# Binder design review: an alphaproteobacterial DNA alkylation repair enzyme

The target is a DNA alkylation repair enzyme from Alphaproteobacteria.

Target sequence: MSEALQALCAALQAQGTAERADWDRQYHKSDLDHWGVKQPDLDKCVRAQAKLLSREEILTLAEALWQPPVWDCRIAAGKLLALPRVKASDALWKYLTRHLPEMTGWAVMDIHAKAAGKCLLADPGLLDEVEEWTREPSFWMRRAALVLTLPFAARGRDPERILGWAAGYVSDREWFIQKAIGWWLRTLSKHNPARVEEFLDAHGDQLMAVARREATKYLA

Starting minibinder: MSPIDENFDWLRPMLNLYRSHTDPDDPKVKRFSAAFSAVASLYSRVASFASSGEDSSELEEELEDAIDLLMDMLFDLYDESFDDFFD

Co-folded model of the target and the binder:
């Protein structure tokens, strides 16, 4: 496993630039080191490395990618776990919940949403754990309840529990919370535009413009 | 520090980075710079209303909208985001 970690890190560093790293650090609101790898190049490196590994080795590599204090490694871990051949498992869920408090900023959390969806869609009982995050003092944790459940919105599946959480956030003036409400509603609107209109009728006057703009993007 | 203060503090170094790395006459950079100046002006006006004891709620809504527009422009300038991850 150390060999796979070293190989992926070397490939990533070969693609990065110092100038891009400076942009990335500021843009992602991140205190981590950045190697300045553009997302398409990061995707290519991840896919190339994953072809050499079993499903079990992919999860082990994703865990190991948390050892370097490097943003690009955290993104690579999320991209690995998003690959279609990585399936829901107790180990995957434990990975997500173990590292979730360290997913500060928006991007590392967002890239893990597909992996979270695999687990949550396979076992919706795990939503009881996600609901506890809605009461956390960190807004990144409260945001996680919306972002990691986006796969429900993307399928139009059982949205009412998560919409209840979003309704509890409508007066929160944190831009990233409002953006997450808007993102969830936008994603749902592809399957159930009437329900999104209903939410906006009930709560729209409490929302920030970002939430309303995102939510209506595909309605008009 | 308020969410508005934190977001404005985040956007300021981004403007400086774009100015130092791009042609200042680039239309996207010029639009971002103008939007930032509008936010800075609204920020001053909100502070002025608050210090005088006047109701600043309408200006605060304008400021939130202006910051949101500025963030959209930043995402456009950056040309990479996760917004479409589930589209």
């Amino acid at each position: 496993m150390s060999e796979a970690l070293q190989a992926l890190c070397a490939a990533l560093q070969a693609q990065g630039t110092a100038e891009r790293a400076d942009w990335d650090r500021q843009y992602h609101k991140s205190d981590l080191d950045h190697w300045g790898v553009k997302q398409p190049d990061l995707d290519k490196c991840v896919r190339a490395q994953a072809k050499l590994l079993s499903r079990e080795e992919i999860l082990t590599l994703a865990e190991a990618l948390w050892q370097p204090p490097v943003w690009d490694c955290r993104i690579a871990a999320g991209k690995l776990l998003a690959l279609p051949r990585v399936k829901a498992s107790d180990a995957l869920w434990k990975y997500l919940t173990r590292h979730l408090p360290e997913m500060t900023g928006w991007a590392v959390m967002d890239i893990h949403a597909k992996a979270a969806g695999k687990c949550l869609l396979a076992d919706p009982g795990l939503l009881d754990e996600v609901e506890e995050w809605t009461r956390e003092p960190s807004f990144w944790m409260r945001r996680a309840a919306l972002v990691l459940t986006l796969p429900f919105a993307a399928r139009g599946r059982d949205p009412e529990r998560i919409l209840g959480w979003a309704a509890g956030y409508v007066s929160d003036r944190e831009w990233f919370i409002q953006k997450a409400i808007g993102w969830w509603l936008r994603t749902l609107s592809k399957h159930n535009p009437a329900r999104v209109e209903e939410f906006l009728d009930a709560h729209g006057d409490q929302l920030m413009a970002v939430a309303r703009r995102e939510a209506t993007k595909y309605l008009a | 520090m308020s969410p508005i203060d934190e977001n404005f503090d985040w956007l300021r170094p981004m403007l400086n980075l774009y100015r130092s790395h791009t042609d200042p006459d680039d239309p996207k950079v010029k639009r971002f710079s103008a939007a930032f100046s509008a936010v800075a002006s609204l920020y001053s006006r909100v502070a002025s209303f608050a210090s005088s004891g006047e109701d600043s709620s309408e200006l605060e809504e304008e400021l939130e909208d202006a910051i949101d527009l500025l963030m959209d422009m930043l995402f456009d300038l950056y040309d990479e985001s996760f917004d479409d991850f589930f589209d």

Every structure and binding outcome here is a computational prediction, not a measurement.

## Helix 3 and the C-terminal tail

Trial 1 makes Y78L and F85L in the starting binder. Y78, on helix 3, hydrogen-bonds to target R20 and D24 and rests against W23 and Y27, while F85, in the tail loop, touches target I111 and K114. The predicted verdict is an impaired binder, and both changes are dropped. No reliable bound arrangement emerges. Leucine cannot make the tyrosine's hydrogen bonds, which is a plausible cost, though neither change is tested alone.

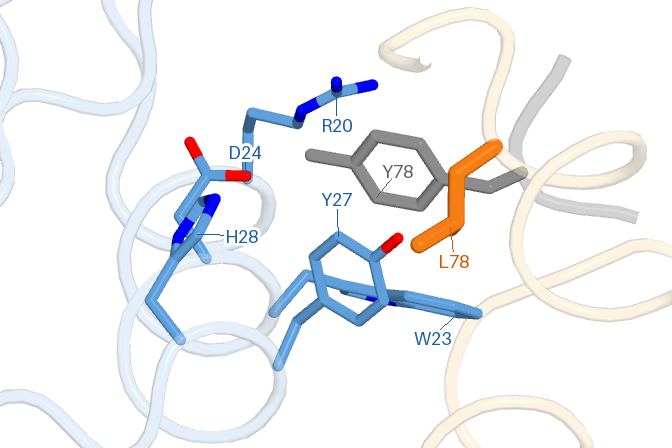
Y78L, with the old side chain in gray, the new one in orange, and target R20, W23, D24, Y27 and H28 in blue. In every panel, a dashed line is a polar contact in that particular model; a bond that most other predictions lack is treated as absent in the text.

Trial 2 pairs F85L with D72T. Binder D72 forms a salt bridge with target R213 but also lies near the like-charged E214. Against the starting design, this variant wins on predicted affinity and becomes the best design so far. T72 hydrogen-bonds to R213, and L85 still touches target K114. Neutral threonine may keep a polar link while avoiding the repulsion. Since F85L is tolerated here, Y78L looks the likelier problem in trial 1.

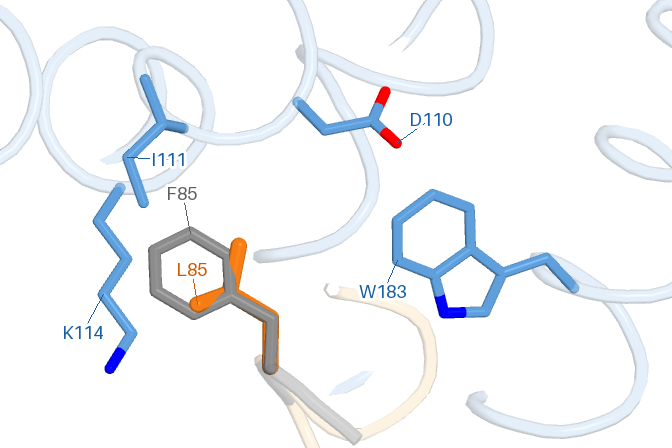
F85L beside target D110, I111, K114 and W183.

## The surfaces around target W175, Y27 and A107

Trial 3 makes Y18W and D68I. Y18, on helix 1, leans on target W23. D68, on helix 3, hydrogen-bonds to target W175 and the V210 backbone and forms a salt bridge with R213. The pair is likely a setback and is not kept. W18 still meets W23, while I68 makes only nonpolar contact with target W175, M208 and V210, and binder T72 loses its bond to R213. Losing this polar network is the most plausible cause.

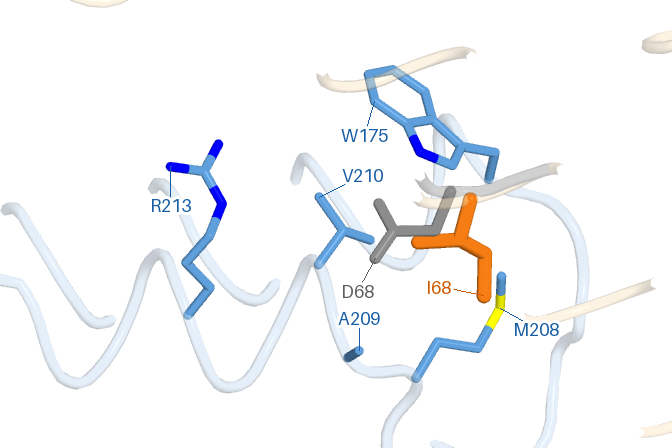
D68I beside target W175, M208, A209, V210 and R213.

Trial 4 makes only L74K, at a helix 3 leucine that lies against target Y27. The mutant should bind less avidly than the best design so far, so leucine stays. K74 still touches Y27 and adds a hydrogen bond to its backbone, but binder W10 loses contact with that tyrosine. The new bond may not repay the cost of partly burying a charge.

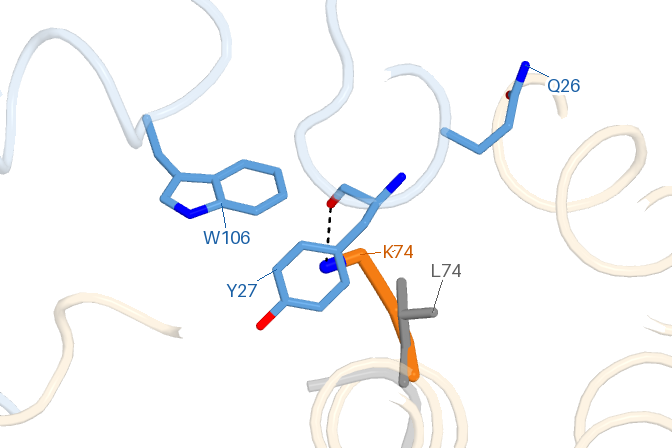
L74K beside target Q26, Y27 and W106.

Trial 5 combines D65Y and F82L. D65, on helix 3, has no steady target partner, whereas the tail's F82 sits among target Q39, I75, A107, D110 and I111. With these changes the complex is expected to form about as readily, and they are not adopted. Y65 reaches target A209, and L82 retains only A107. A gain may offset a loss, or both may matter little.

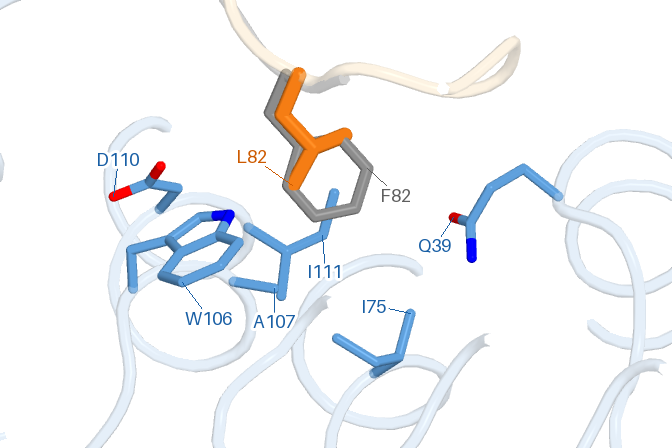
F82L among target Q39, I75, W106, A107, D110 and I111.

Trial 6 makes M71W and D87N. M71, on helix 3, rests on target W175 and F176, and the terminal D87 forms salt bridges with target R186 and K190. The predicted direction for binding is sharply downward, and neither change is kept. The binder cannot be placed with confidence. Tryptophan may crowd the target's rings, and asparagine gives up a charge, but their effects cannot be separated.

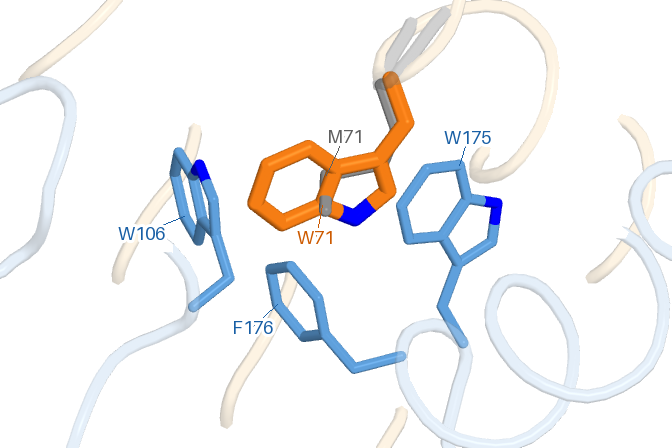
M71W beside target W106, W175 and F176.

## The patches around target R20 and R173

Trial 7 makes P3M and E80D. P3, early in helix 1, touches target R173 and E174. E80, in the tail, pairs with target R20, touches Q39, sits near acidic D24 and bonds through its backbone to Y27. The computed verdict is an equivalent binder, so the design is unchanged. M3 touches only E174, while D80 keeps the R20 salt bridge and the Q39 contact. Either acid appears able to serve R20.

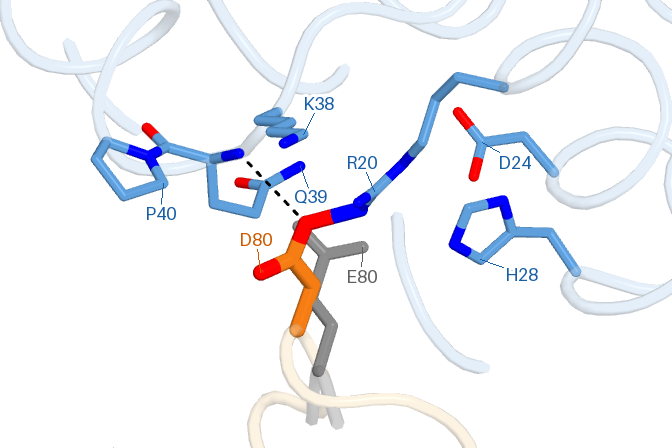
E80D among target R20, D24, H28, K38, Q39 and P40.

Trial 8 joins Y78E to F82L. Binder Y78 currently lies against target W23 and Y27 and hydrogen-bonds to D24, while F82 occupies the site around target A107. Against the best design so far, the variant roughly ties on modelled affinity and is set aside. E78 forms a salt bridge with target R20 and a hydrogen bond with W23, though it approaches the negative D24. L82 touches target A107 and I111. New polar links, unavailable to leucine in trial 1, may make up for the missing ring at 78.

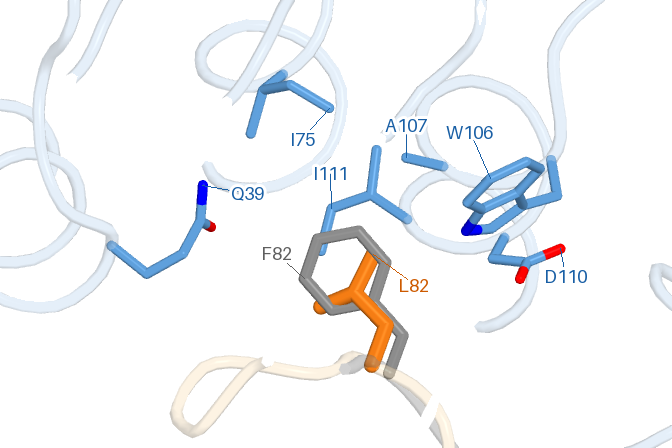
F82L with target Q39, I75, W106, A107, D110 and I111.

Trial 9 makes H21M and D68V. H21, on helix 1, touches target W23, and D68 holds its polar links to target W175, V210 and R213. The pair is likely a large setback and is discarded. M21 keeps the W23 contact. V68 lies against target W175, M208 and V210 without polar bonds, and binder E64 loses its salt bridge to target R173. As with isoleucine, hydrophobic contact seems a poor substitute for aspartate, although H21M may contribute.

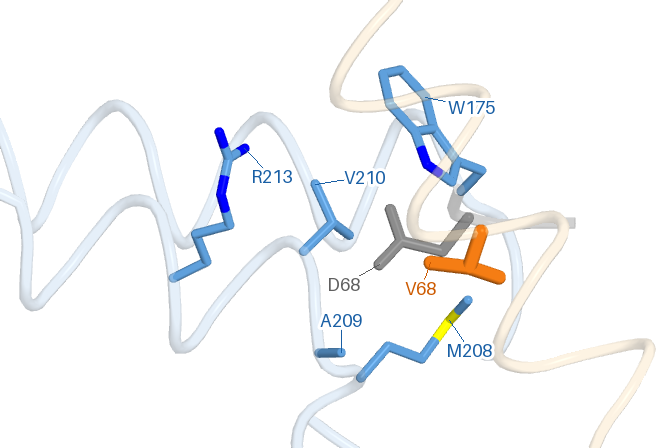
D68V beside target W175, M208, A209, V210 and R213.

Trial 10 makes E64D and F82M. E64, on helix 3, pairs with target R173 and touches M208, while F82 contacts target Q39, I75, A107, D110 and I111. The mutant should bind less avidly than the best design so far and is not retained. D64 keeps both partners, and M82 keeps A107 and I111. Leucine at 82 makes those same contacts in the tie of trial 8, so the contacts do not readily explain this decline.

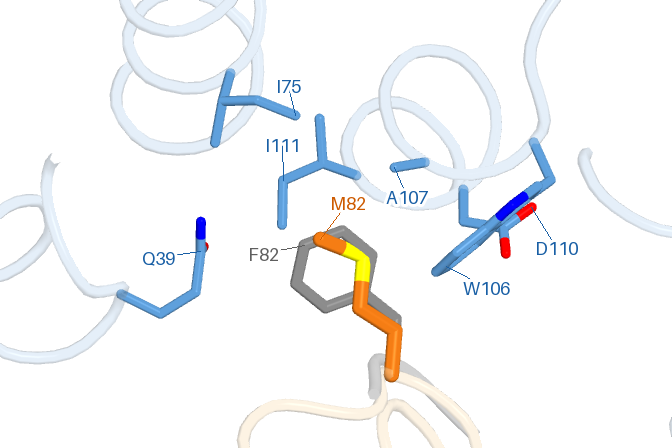
F82M among target Q39, I75, W106, A107, D110 and I111.

## Helix 2 and the edges of the interface

Trial 11 makes V39T alone, at a helix 2 position with no steady target contact. With this change the complex is predicted to form more readily, and the variant becomes the best design so far. T39 has no lasting target partner either, but binder M14 gains contact with target Y27. An indirect shift in helix packing is possible. The same M14 contact appears in several losing variants, however, so it does not explain the gain by itself.

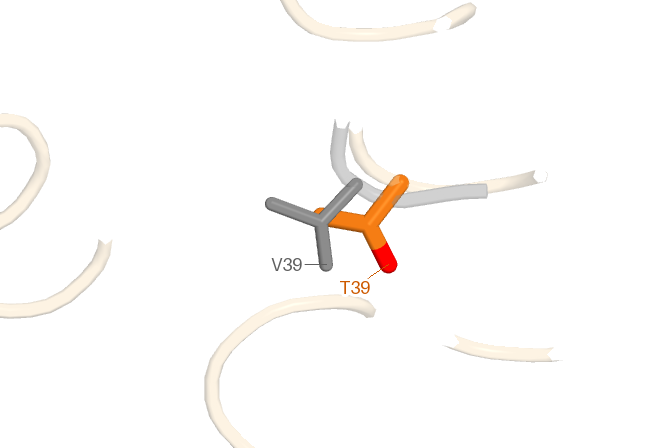
V39T, with no target residue close enough to be drawn.

Trial 12 makes H21Y and D87P. Binder H21 now touches and hydrogen-bonds to target W23, and D87 pairs with target R186 and K190. Predicted binding moves in no clear direction, and neither change is carried forward. Y21 lies against target E19 and W23, while the backbone of P87 hydrogen-bonds to target R186 and Y218. The terminal side chain's salt bridges thus seem replaceable, at least in this pairing.

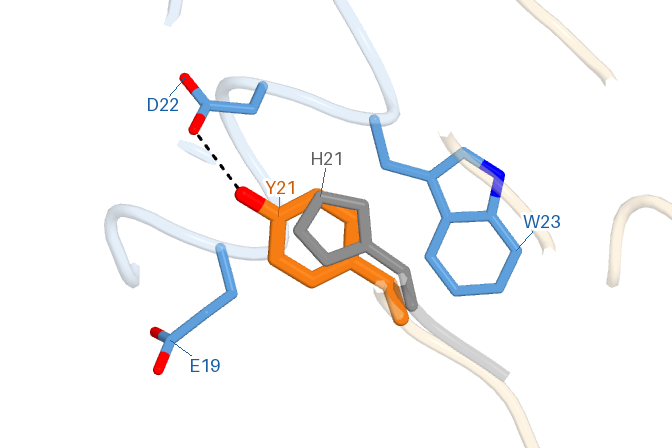
H21Y beside target E19, D22 and W23.

## Helices 1 and 3 along the target's aromatic residues

Trial 13 makes W10Y and F75M. W10, on helix 1, bonds to the backbone of target Q26 and touches Y27 and K29. F75, on helix 3, sits among target Y27, W106, W175 and F176. The predicted verdict is an improved binder, and both changes are kept. Y10 bonds to the Y27 backbone instead and adds contact with W106, M75 keeps the same aromatic neighbours, and binder Y78 gains a hydrogen bond to target H28. A smaller ring and a flexible nonpolar chain may fit this surface better, though neither can be credited alone.

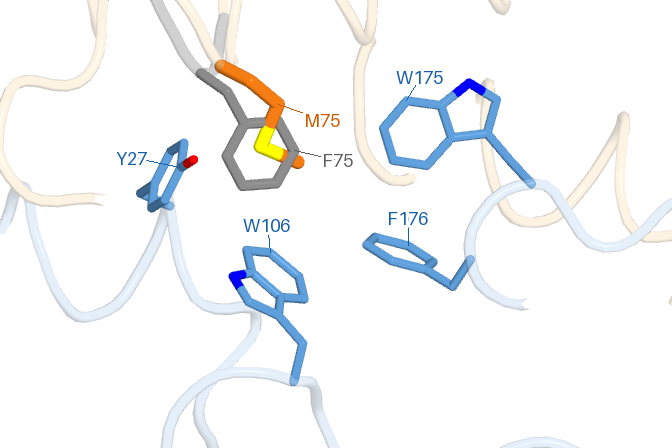
F75M among target Y27, W106, W175 and F176.

Trial 14 makes D68E and D87N. Binder D68 links to target W175, V210 and R213, and D87 now bonds to target Y218 as well as R186 and K190. Against the best design so far, the variant loses heavily on predicted affinity and is dropped. There is no dependable model of its contacts. Glutamate keeps the charge but may be too long for the network at 68. D87N also features in the steep loss of trial 6, so it remains a suspect too.

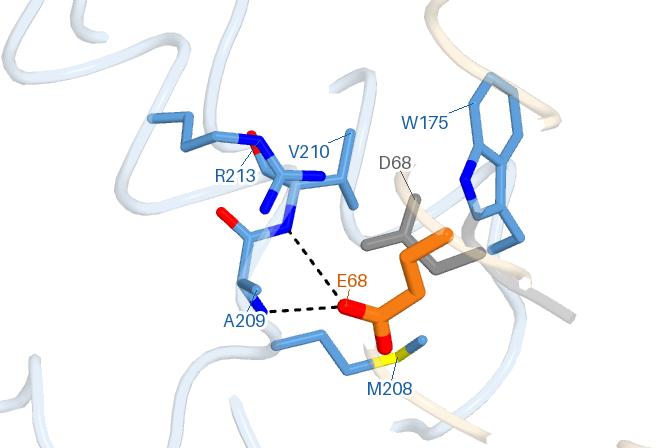
D68E beside target W175, M208, A209, V210 and R213.

Trial 15 makes Y10P and M75R. Binder Y10 contacts target Y27, K29 and W106, and M75 lies among target Y27, W106, W175 and F176. The pair is likely a major setback and is rejected. No convincing complex is predicted, leaving only general chemistry as a guide. Proline removes the ring and may distort helix 1, while arginine would bring a charge into an aromatic site near target K179.

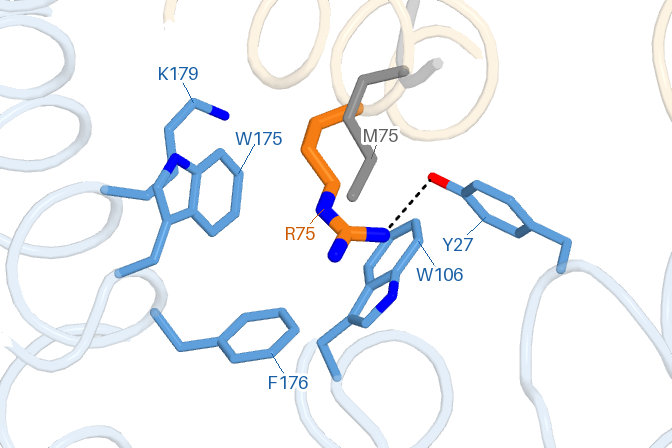
M75R among target Y27, W106, W175, F176 and K179.

Trial 16 makes Y78H and D87F. Binder Y78 rests on target W23, Y27 and H28 and hydrogen-bonds to D24 and H28, while D87 engages target R186, K190 and Y218. The mutant should bind far less avidly than the best design so far and is not kept. H78 retains only Y27, and F87 merely grazes target A154 and W183. Unlike glutamate at 78 or proline at 87, these residues supply no replacement polar bonds, which may account for the drop.

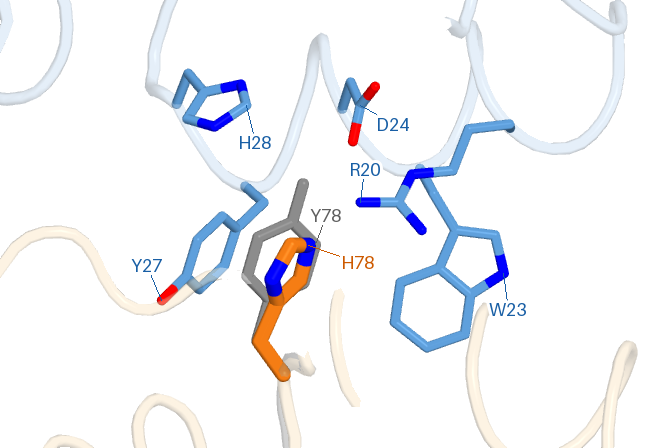
Y78H beside target R20, W23, D24, Y27 and H28.

Trial 17 makes E6R and Y18L, both on helix 1. E6 sits near the like charge of target E174, and Y18 leans on target W23. With these changes the complex is expected to form more readily, and both are adopted. R6 forms a salt bridge with E174 and lies against target F139, while L18 preserves the W23 contact. Turning repulsion into attraction is the likeliest reason, although Y18L may share in the gain.

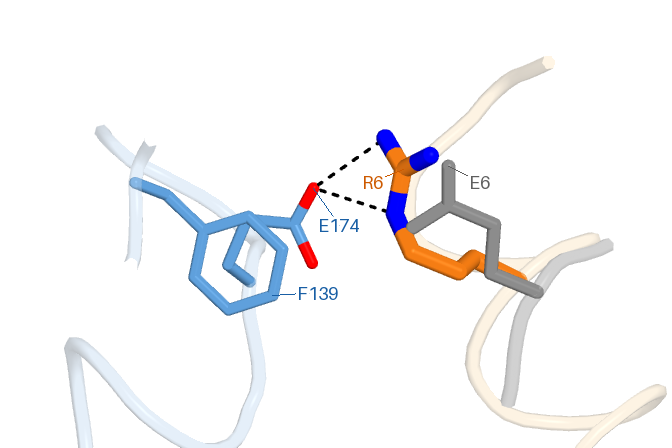
E6R beside target F139 and E174.

## The whole interface

The best design overall comes from trial 17 and carries E6R, W10Y, Y18L, V39T, D72T, F75M and F85L. It is predicted to bind far better than the starting design, with a confidently modelled interface.

Final sequence: MSPIDRNFDYLRPMLNLLRSHTDPDDPKVKRFSAAFSATASLYSRVASFASSGEDSSELEEELEDAIDLLMTMLMDLYDESFDDLFD

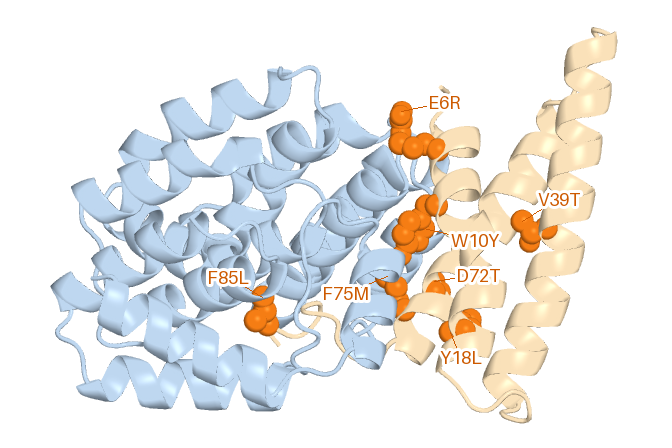
The final complex, with the target in pale blue, the binder in pale orange and the side chains that differ from the start as orange spheres.

The predictions favor a binder that covers the target's aromatic residues with uncharged, mostly nonpolar side chains. Binder M71 and M75 meet target W175, binder M14, L17 and L74 meet Y27, and binder L18 meets W23. Tyrosines at 10 and 78 combine packing with hydrogen bonds, though glutamate appears tolerable at 78. In the tail, F82 sits by target A107 and I111, where leucine also seems acceptable, and F86, never varied, lies against target L150, P151 and A154.

Around this surface, the predictions favor matched polar groups: aspartate at binder 68 for target W175 and R213, glutamate at 64 for R173, either acid at 80 for R20, and aspartates at 83 and 87 for K179, R186 and K190. Near target E174 and E214, the favored designs replace binder acids with arginine at 6 and threonine at 72, respectively. Threonine at 39 is also favored, for unclear reasons.

The predictions argue most directly against lysine at binder 74. On the weaker evidence of paired changes, they also disfavor hydrophobic or longer side chains at 68, tryptophan at 71, arginine at 75, proline at 10, the combination of E64D and F82M, and changes at 78 or 87 that give up polar bonds without replacing them.